# Fitting an antibody to a PRC-barrel domain

Let's begin with a tyrosine. It sits on a loop of our target, where both chains of the starting antibody reach it. The target is a PRC-barrel domain-containing protein from candidate division MSBL1, and the binder is an antibody Fv.

The target sequence: MKISDYYGLDMYSDKGYYVGEVQEVMLDPDEGKLAGLTIGTTDEGGHRTVPYEWVSAVGEIIVVSAEPGEEEPEVRGGSGP

The starting design: VH: EVQLQQSGAELVRPGALVKLSCKASGFTSTDLLIHWVKQRPEQGLELIGWILTGYGYIIYDPKFQDKASITADTSSNTAYLQLSSLTSEDTAVYYCARMKHARFAYWGQGTTLTVSS VL: DIKMTQSPSSMSASLGESVTITCKASRDVSNLLSWYQQKPWKSPKTLIYYANRLDDGVPSRFSGSGSGQDYSLTISSLESDDTATYYCLQANDFPFTFGSGTKLELK

Computed backbone of the complex, before any changes:
């Protein structure tokens, strides 16, 4: 899977919430790995970065594992910034 | 082009069990994302749940959690909706749909289920 | 669950007129709102997503607006083919919930 394949993928939580659409891929060049995915819509602002450690699945969509009570709806690009 | 083809109409008795199918075609991914939606004339449209194959994610609206079972067969690109303990409240048109960018971009043609004594 | 209050429940309008259908969410849905057209015995068809983006192949006489809890679909230059039921959907919170629908008839 190429880094370019992440752009435009929809991200959902493992509880079914829509988190957002991938806008940017953040790299950790020192460790040679993905650091996170920046999500949001193009016109809404409020792009937020999801740590890559939260990613549980990558395919047609991205699934992130939500911590109980820690992942509020506004993180999913809801109310935005 | 993605197409969603659903199984034919069903007429069943109360208390029975039914399994509806939705075959996806025209895509190359091995992961199948399918949502199921119930439509009744006076209650409108309701999401039942969705499945992402390959990773085993199956998510239900809590009010359907004891009524519906969503499964899939990735080798045939087919998702299934099983409804149990059928009552007249289950009489509806059932759609499979595929969400993209927070809207249902693709819909099956619908399957009419009639639960009649 | 987020309740979507859609208005009006039905309406009649003439060819060439402009109409507006509204959806009010019980909570902020952050522009994760889409609009659908459904004709009798047909599956729904997306018109608008992300509150104001026109879906592919949809005529520009359809437009969406709004933010927060208040959203509108406007259909300008009505054609006879616009006779249908229209629904909104919020996808900000799970379960995703639809408005109750607006039946539009052309006189």
């Amino acid at each position: 899977m190429k880094i370019s394949d992440y752009y435009g993928l929809d991200m959902y939580s493992d509880k079914g919430y829509y988190v957002g659409e991938v806008q940017e891929v953040m790299l950790d060049p020192d460790e040679g790995k993905l650091a996170g995915l920046t999500i949001g819509t193009t016109d809404e602002g409020g792009h937020r970065t999801v740590p890559y450690e939260w990613v549980s699945a990558v395919g047609e969509i991205i699934v992130v594992s939500a911590e109980p009570g820690e992942e509020e709806p506004e993180v999913r690009g809801g109310s935005g910034p | 082009e993605v197409q969603l083809q659903q199984s034919g109409a069903e007429l069943v008795r109360p208390g029975a069990l039914v399994k509806l199918s939705c075959k996806a075609s025209g895509f190359t991914s091995t992961d199948l994302l399918i949502h199921w939606v119930k439509q009744r004339p006076e209650q409108g449209l309701e999401l039942i749940g969705w499945i992402l194959t390959g990773y085993g994610y199956i998510i239900y609206d809590p009010k359907f959690q004891d009524k519906a079972s969503i499964t899939a067969d990735t080798s045939s690109n087919t998702a299934y909706l099983q409804l149990s303990s059928l009552t007249s409240e289950d009489t509806a048109v059932y759609y499979c749909a595929r969400m993209k960018h927070a809207r249902f971009a693709y819909w099956g043609q619908g399957t009419t289920l009639t639960v009649s004594s | 669950d987020i309740k979507m209050t859609q208005s009006p429940s039905s309406m009649s309008a003439s060819l060439g007129e402009s109409v507006t259908i509204t959806c009010k969410a019980s909570r902020d849905v952050s522009n994760l709102l889409s609009w659908y057209q459904q004709k009798p015995w047909k599956s729904p068809k997306t018109l608008i997503y992300y509150a104001n983006r026109l879906d592919d192949g949809v005529p520009s006489r359809f437009s969406g607006s709004g933010s927060g809890q208040d959203y509108s679909l406007t259909i300008s230059s009505l054609e006879s083919d616009d006779t249908a039921t229209y629904y909104c959907l919020q996808a900000n919170d799970f379960p995703f919930t639809f408005g109750s629908g607006t039946k539009l008839e052309l006189k």

Every structure and binding change here comes from computer prediction, with nothing measured at the bench. Numbering is sequential along each chain. Antibody residues carry a VH or VL label, and unlabelled residues are the target's. Each trial is compared with the best design so far, the baseline.

## VH Leu33→Phe

With this CDR-H1 mutation, the complex is predicted to be more tightly bound. The leucine packs on Ile61 and makes a backbone hydrogen bond to Glu60. Phenylalanine gives up that bond but reaches Tyr12 as well as Ile61, while VH Trp50 gains a hydrogen bond to the Gly16 backbone. The larger ring plausibly fills this hydrophobic patch better here. It joins the baseline.

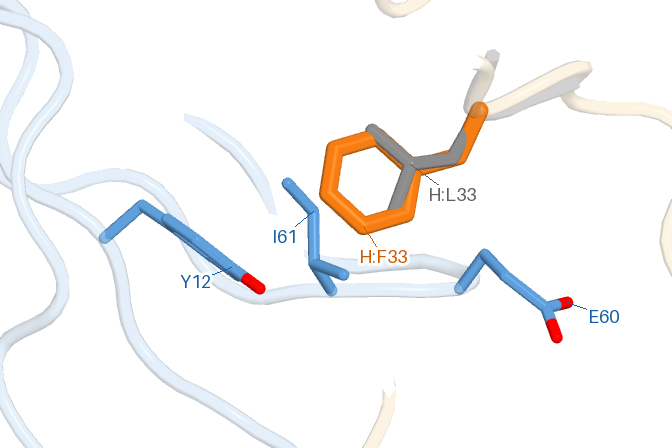
VH Leu33→Phe beside Tyr12, Glu60 and Ile61, with the old side chain gray, the new one orange and target residues blue. These views use one predicted model apiece and draw its polar contacts as dashes; only those that persist from model to model count as bonds in the text.

## VH Leu52→Trp, VH Lys100→His, VL Phe96→Leu

Following these mutations, the model shows improved binding. In CDR-H2, the leucine meets only Ile61, whereas tryptophan spreads over Ala57, Gly59, Glu60, Ile61 and Val63. VH His100 in CDR-H3 stays marginal, like the lysine, and VL Leu96 in CDR-L3 loosens its contact with Tyr17. The broad indole on a largely nonpolar surface is the tempting explanation, but we haven't isolated it. All three are carried forward.

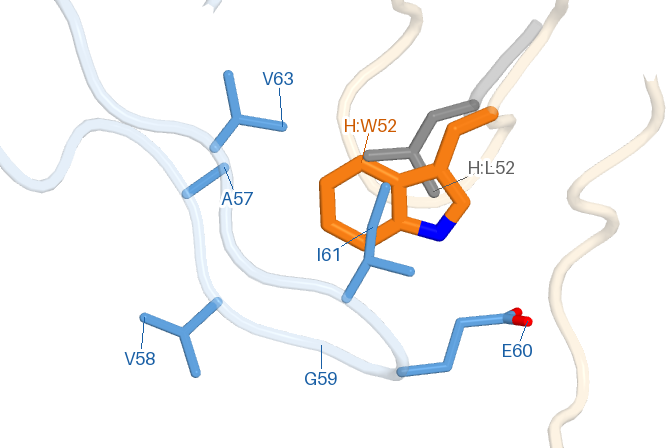
VH Leu52→Trp with Ala57, Gly59, Glu60, Ile61 and Val63.

## VH Phe33→Tyr

For this variant, the interface is predicted to bind worse. The ring still packs on Tyr12 and Ile61, and adds a hydrogen bond to Tyr12. But look at VH Trp50: it picks up Ile61 and loses both Tyr12 and its bond to Gly16. Accommodating the hydroxyl may cost more than the new bond repays. We keep phenylalanine.

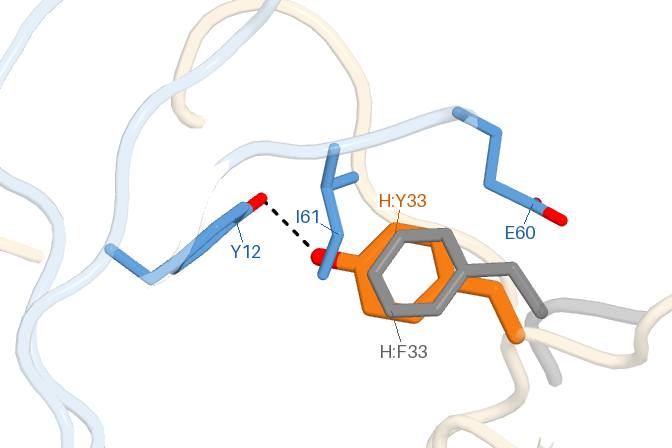
VH Phe33→Tyr with Tyr12, Glu60 and Ile61.

## VH Leu32→Ile

With isoleucine here in CDR-H1, the modelled complex seems about as tightly bound. Either isomer only grazes Glu60, so the branching probably matters little. The baseline stands.

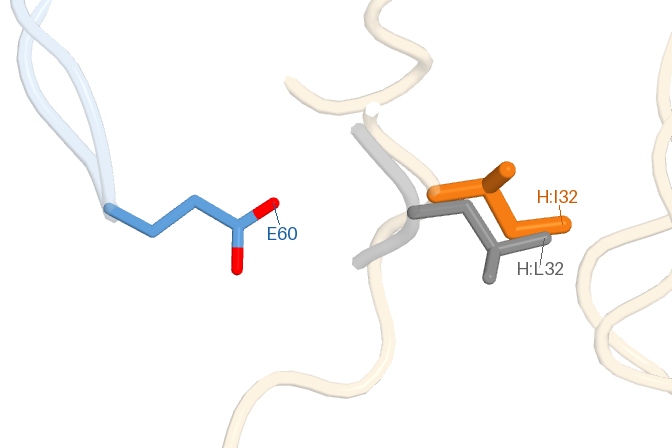
VH Leu32→Ile near Glu60.

## VH Ser29→Lys, VL Asn31→His, VL Phe94→Tyr

Together these give impaired predicted binding. In CDR-H1, the lysine trades serine's hydrogen bond to Glu60 for one to the Gly59 backbone. The CDR-L1 histidine packs on Thr42, where asparagine only brushed Glu44. The CDR-L3 tyrosine keeps Gly16 and Tyr17 but loses Lys15. VH Trp50 also leaves Tyr12, and VL Ala91 loses its backbone-to-backbone hydrogen bond with Tyr18, our opening tyrosine. Those indirect losses may matter, and we keep none of these mutations.

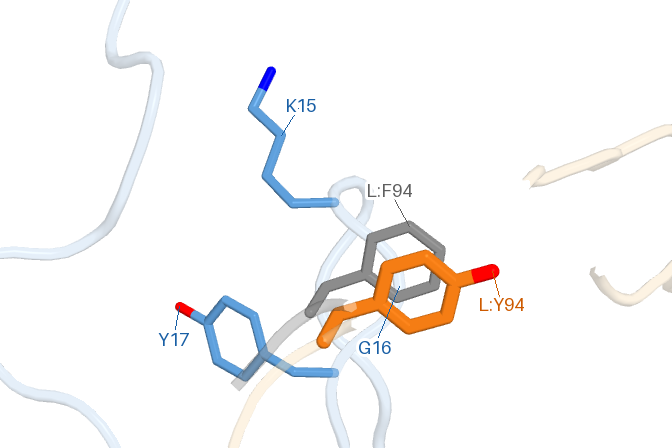
VL Phe94→Tyr with Lys15, Gly16 and Tyr17.

## VL Leu32→Glu, VL Tyr50→Gln, VL Leu96→Thr

This variant is predicted to bind far worse. VL Tyr50, in CDR-L2, hydrogen-bonds to Tyr18 and Glu21 and packs on Tyr18 and Thr41. Glutamine manages only a bond to the Thr41 backbone. VL Glu32 keeps Tyr18 but loses Thr41, VL Thr96 has no stable contact, and the VL Ala91 bond goes. Making this patch more polar probably strips useful packing from Tyr18. The baseline stays.

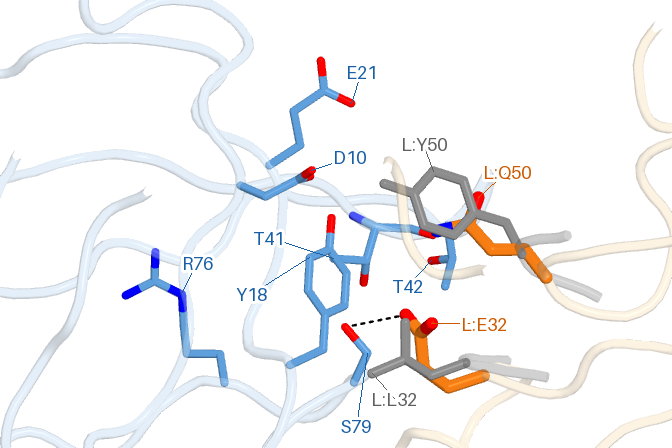
VL Tyr50→Gln and VL Leu32→Glu with Tyr18, Glu21 and Thr41.

## VH Ala102→Leu, VL Tyr50→Leu, VL Asp93→Phe

With these three, the complex is predicted to be far more loosely bound. In the baseline, VH Ala102 of CDR-H3 and VL Tyr50 both pack on Tyr18, while VL Asp93 skims Tyr17. The variant has no reliable pose, so we cannot read its contacts. Crowding near Tyr18 and the missing hydroxyl are only guesses. We discard the set.

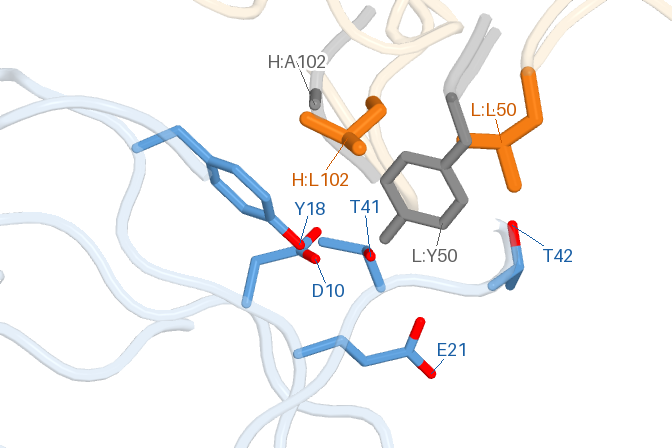
VL Tyr50→Leu and VH Ala102→Leu with Tyr18, Glu21 and Thr41.

## VL Ser30→Trp

Following this CDR-L1 mutation, predicted binding is essentially unchanged. The serine has no lasting contact in the baseline, and tryptophan merely brushes Glu74 and Arg76. A big ring seems to offer little without a surface to settle on. Serine stays.

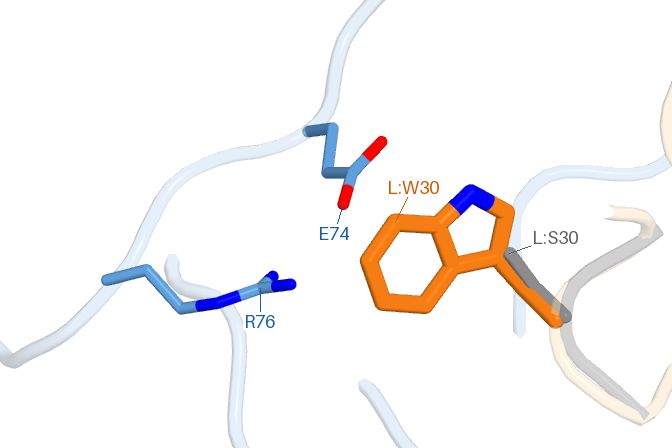
VL Ser30→Trp near Glu74 and Arg76.

## VH Leu32→Lys, VH Arg98→Asn, VL Ser30→Leu

For this variant, the modelled interface binds worse. VH Arg98, in CDR-H3, forms a salt bridge with Glu60, which asparagine reduces to a hydrogen bond. VH Lys32 remains too peripheral to replace it. VL Leu30 gains packing on Arg76, but VH Ser29 loses Glu60 and VH Trp50 loses Tyr12. The missing charge pair may contribute. We keep the baseline.

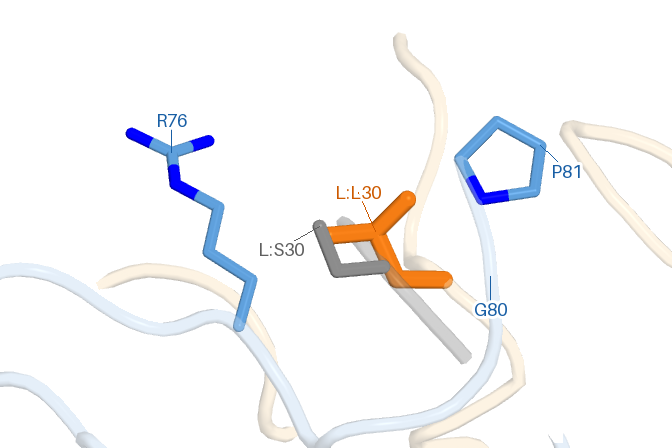
VL Ser30→Leu with Arg76, Gly80 and Pro81.

## VH Arg98→Lys, VL Arg27→Met, VL Tyr50→Asn

With these, the predicted complex is much more loosely bound. Lysine preserves the Glu60 salt bridge, and methionine loses only a faint CDR-L1 contact with Gly77. Asparagine, though, abandons Tyr18, Glu21 and Thr41 for Thr42. The pose shifts and the VL Ala91 bond breaks. Losing the tyrosine is my main suspect, and nothing is carried forward.

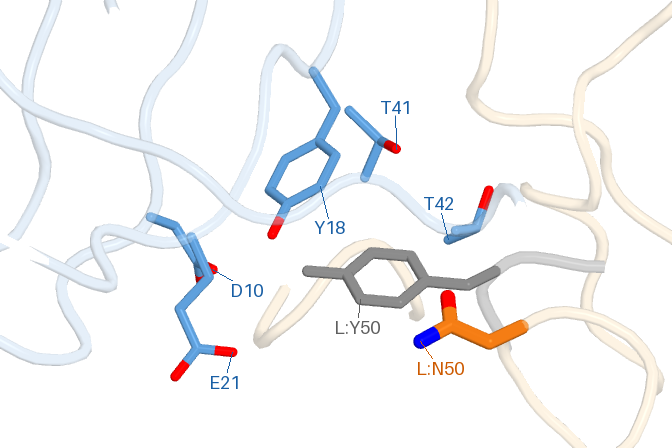
VL Tyr50→Asn with Tyr18, Glu21, Thr41 and Thr42.

## VL Leu32→Tyr

Following this CDR-L1 mutation, the model shows about the same binding. Both side chains pack on Tyr18. Tyrosine exchanges Thr41 for packing and a backbone hydrogen bond at Val19, apparently an even trade. We keep leucine.

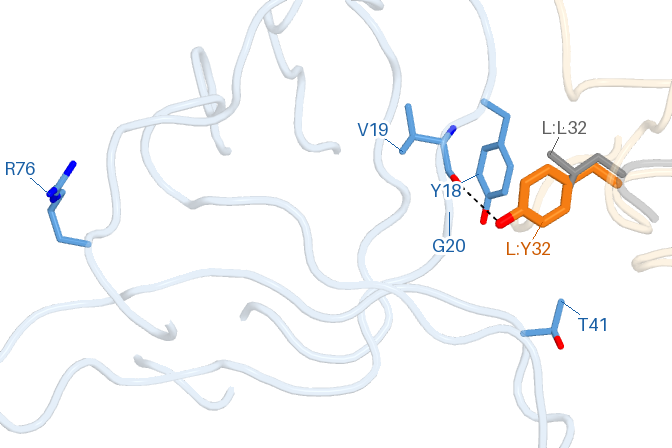
VL Leu32→Tyr with Tyr18, Val19 and Thr41.

## VH Asp31→Tyr, VH Arg98→Lys, VL Asn92→Val

This variant is expected to bind worse. The CDR-H1 tyrosine removes a negative charge near Glu60, lysine keeps the salt bridge, and the CDR-L3 valine turns a glancing contact with Arg76 into packing. That all sounds helpful, yet VL Ala91 loses its bond to Tyr18 and VL Phe94 loses Lys15. A disturbed CDR-L3 could explain the result. The baseline stands.

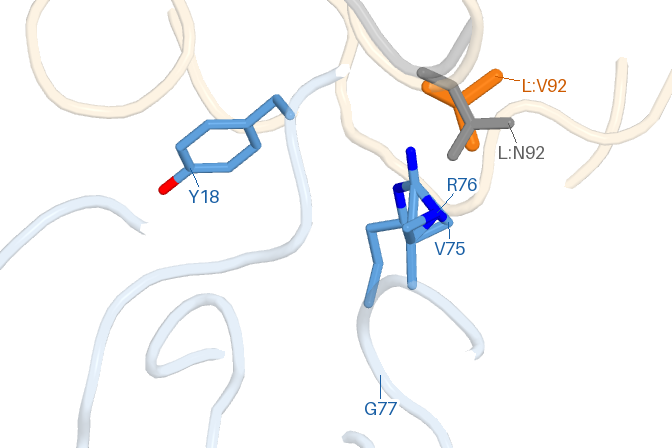
VL Asn92→Val with Tyr18, Arg76 and Gly77.

## VL Arg27→Lys

With lysine here, the modelled complex seems just as tightly bound. Arginine's slight touch on Gly77 disappears, suggesting that it contributes little. Arginine stays.

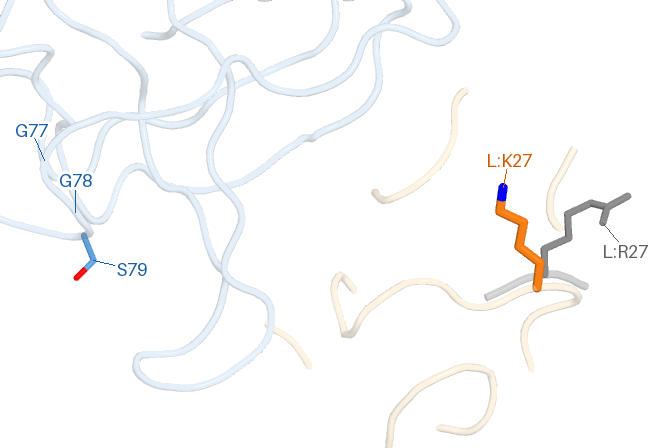
VL Arg27→Lys near Gly77, Gly78 and Ser79.

## VH Leu32→Asp, VL Arg27→His, VL Ala91→Ser

Following these mutations, predicted binding is greatly impaired. The aspartate and histidine lose contacts that were already faint. Serine in CDR-L3 loses alanine's backbone bond to Tyr18, while VH Trp50 lets go of Tyr12 and Gly16. The serine may disturb the backbone fit, or the aspartate may be repelled by Glu60; we cannot separate them. We drop all three.

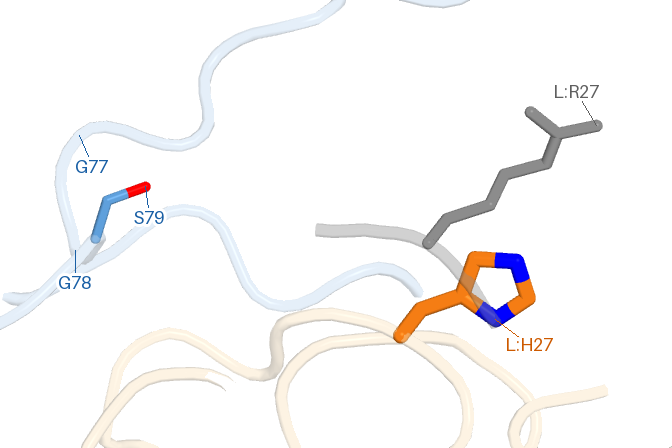
VL Arg27→His near Gly77, Gly78 and Ser79.

## VH Phe33→Leu, VH Tyr55→Phe, VL Arg27→Lys

For this variant, the interface is predicted to bind no differently. Leucine keeps Ile61 but loses Tyr12, the CDR-H2 phenylalanine adds Val58 to tyrosine's contact with Ala57, and lysine again loses Gly77. VH His101 gains a hydrogen bond to Glu21. Gains may offset losses, or VH Phe33 may matter less with VH Trp52 present. The baseline is unchanged.

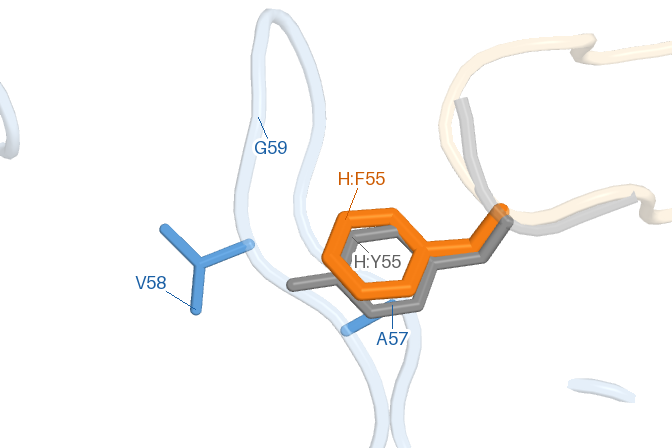
VH Tyr55→Phe with Ala57, Val58 and Gly59, the old binder laid onto the new pose.

## VH Ser29→Thr, VH Trp52→Val, VL Tyr50→Asp

With these, the computed complex is far more loosely bound. Threonine packs on Glu60 without serine's hydrogen bond. Valine shrinks the tryptophan's footprint to Ile61 alone. Aspartate holds none of the tyrosine's partners and may be repelled by Glu21. VH Trp50 loses Tyr12 and VL Ala91 loses its bond. Both chains give up aromatic packing, so the cost may be shared. We keep the baseline.

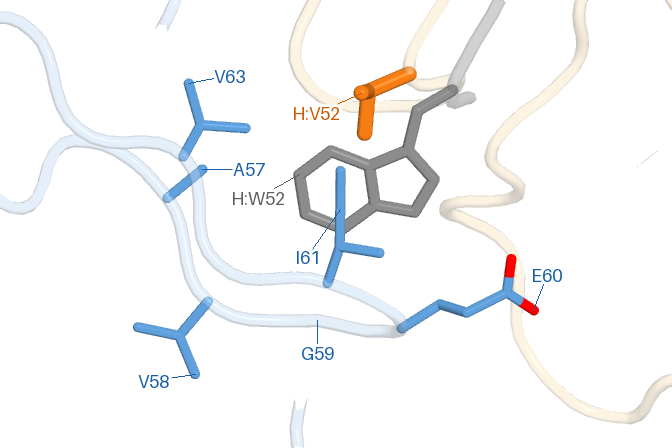
VH Trp52→Val with Ala57, Gly59, Glu60, Ile61 and Val63.

## VH Leu32→Val

Following this mutation, modelled binding is about the same. The shorter valine loses leucine's glancing contact with Glu60, which again looks dispensable. Leucine stays.

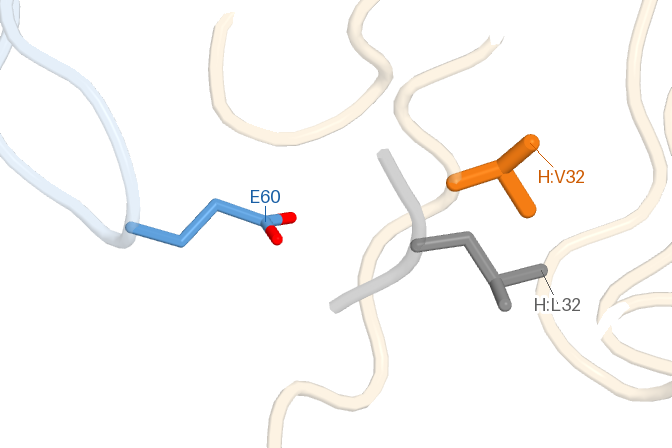
VH Leu32→Val near Glu60.

## What this target wants

The best design carries VH Leu33→Phe, VH Leu52→Trp, VH Lys100→His and VL Phe96→Leu. It is predicted to bind far better than the start, with a confidently modelled interface.

Its sequence: VH: EVQLQQSGAELVRPGALVKLSCKASGFTSTDLFIHWVKQRPEQGLELIGWIWTGYGYIIYDPKFQDKASITADTSSNTAYLQLSSLTSEDTAVYYCARMHHARFAYWGQGTTLTVSS VL: DIKMTQSPSSMSASLGESVTITCKASRDVSNLLSWYQQKPWKSPKTLIYYANRLDDGVPSRFSGSGSGQDYSLTISSLESDDTATYYCLQANDFPLTFGSGTKLELK

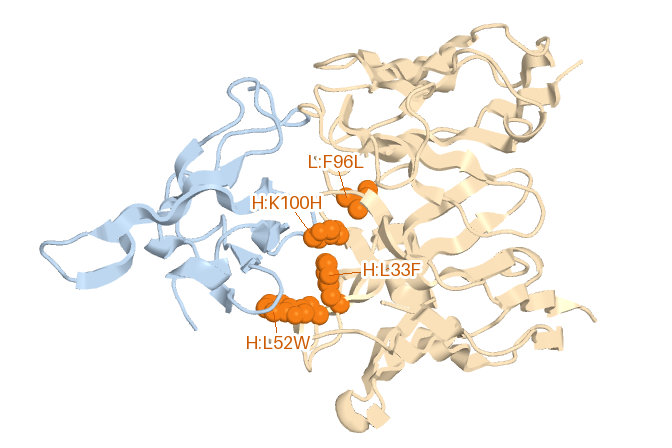
The final complex, with the target pale blue, the binder pale orange and side chains that differ from the start as orange spheres.

The predictions favor broad hydrophobic coverage from VH: Trp52 over the surface around Ile61, with Phe33 and Trp50 against Tyr12. At VH position 33, they favor phenylalanine over tyrosine, although leucine is tolerated in one combination.

Around Tyr18, they favor VL Tyr50, whose ring packs while its hydroxyl hydrogen-bonds. Every variant replacing it fares far worse in the model, though each carries other mutations too. They also favor leucine or tyrosine at VL position 32, and preserving the backbone bond from VL Ala91.

The acidic residues have polar partners worth keeping: VH Arg98 and VH Ser29 for Glu60, and VH His101 for Asp10. Single mutations at VH position 32 and VL positions 27 and 30 make little predicted difference. Above all, the predictions favor avoiding mutations that buy a new contact while pulling VH Trp50 off Tyr12 or VL Ala91 off Tyr18.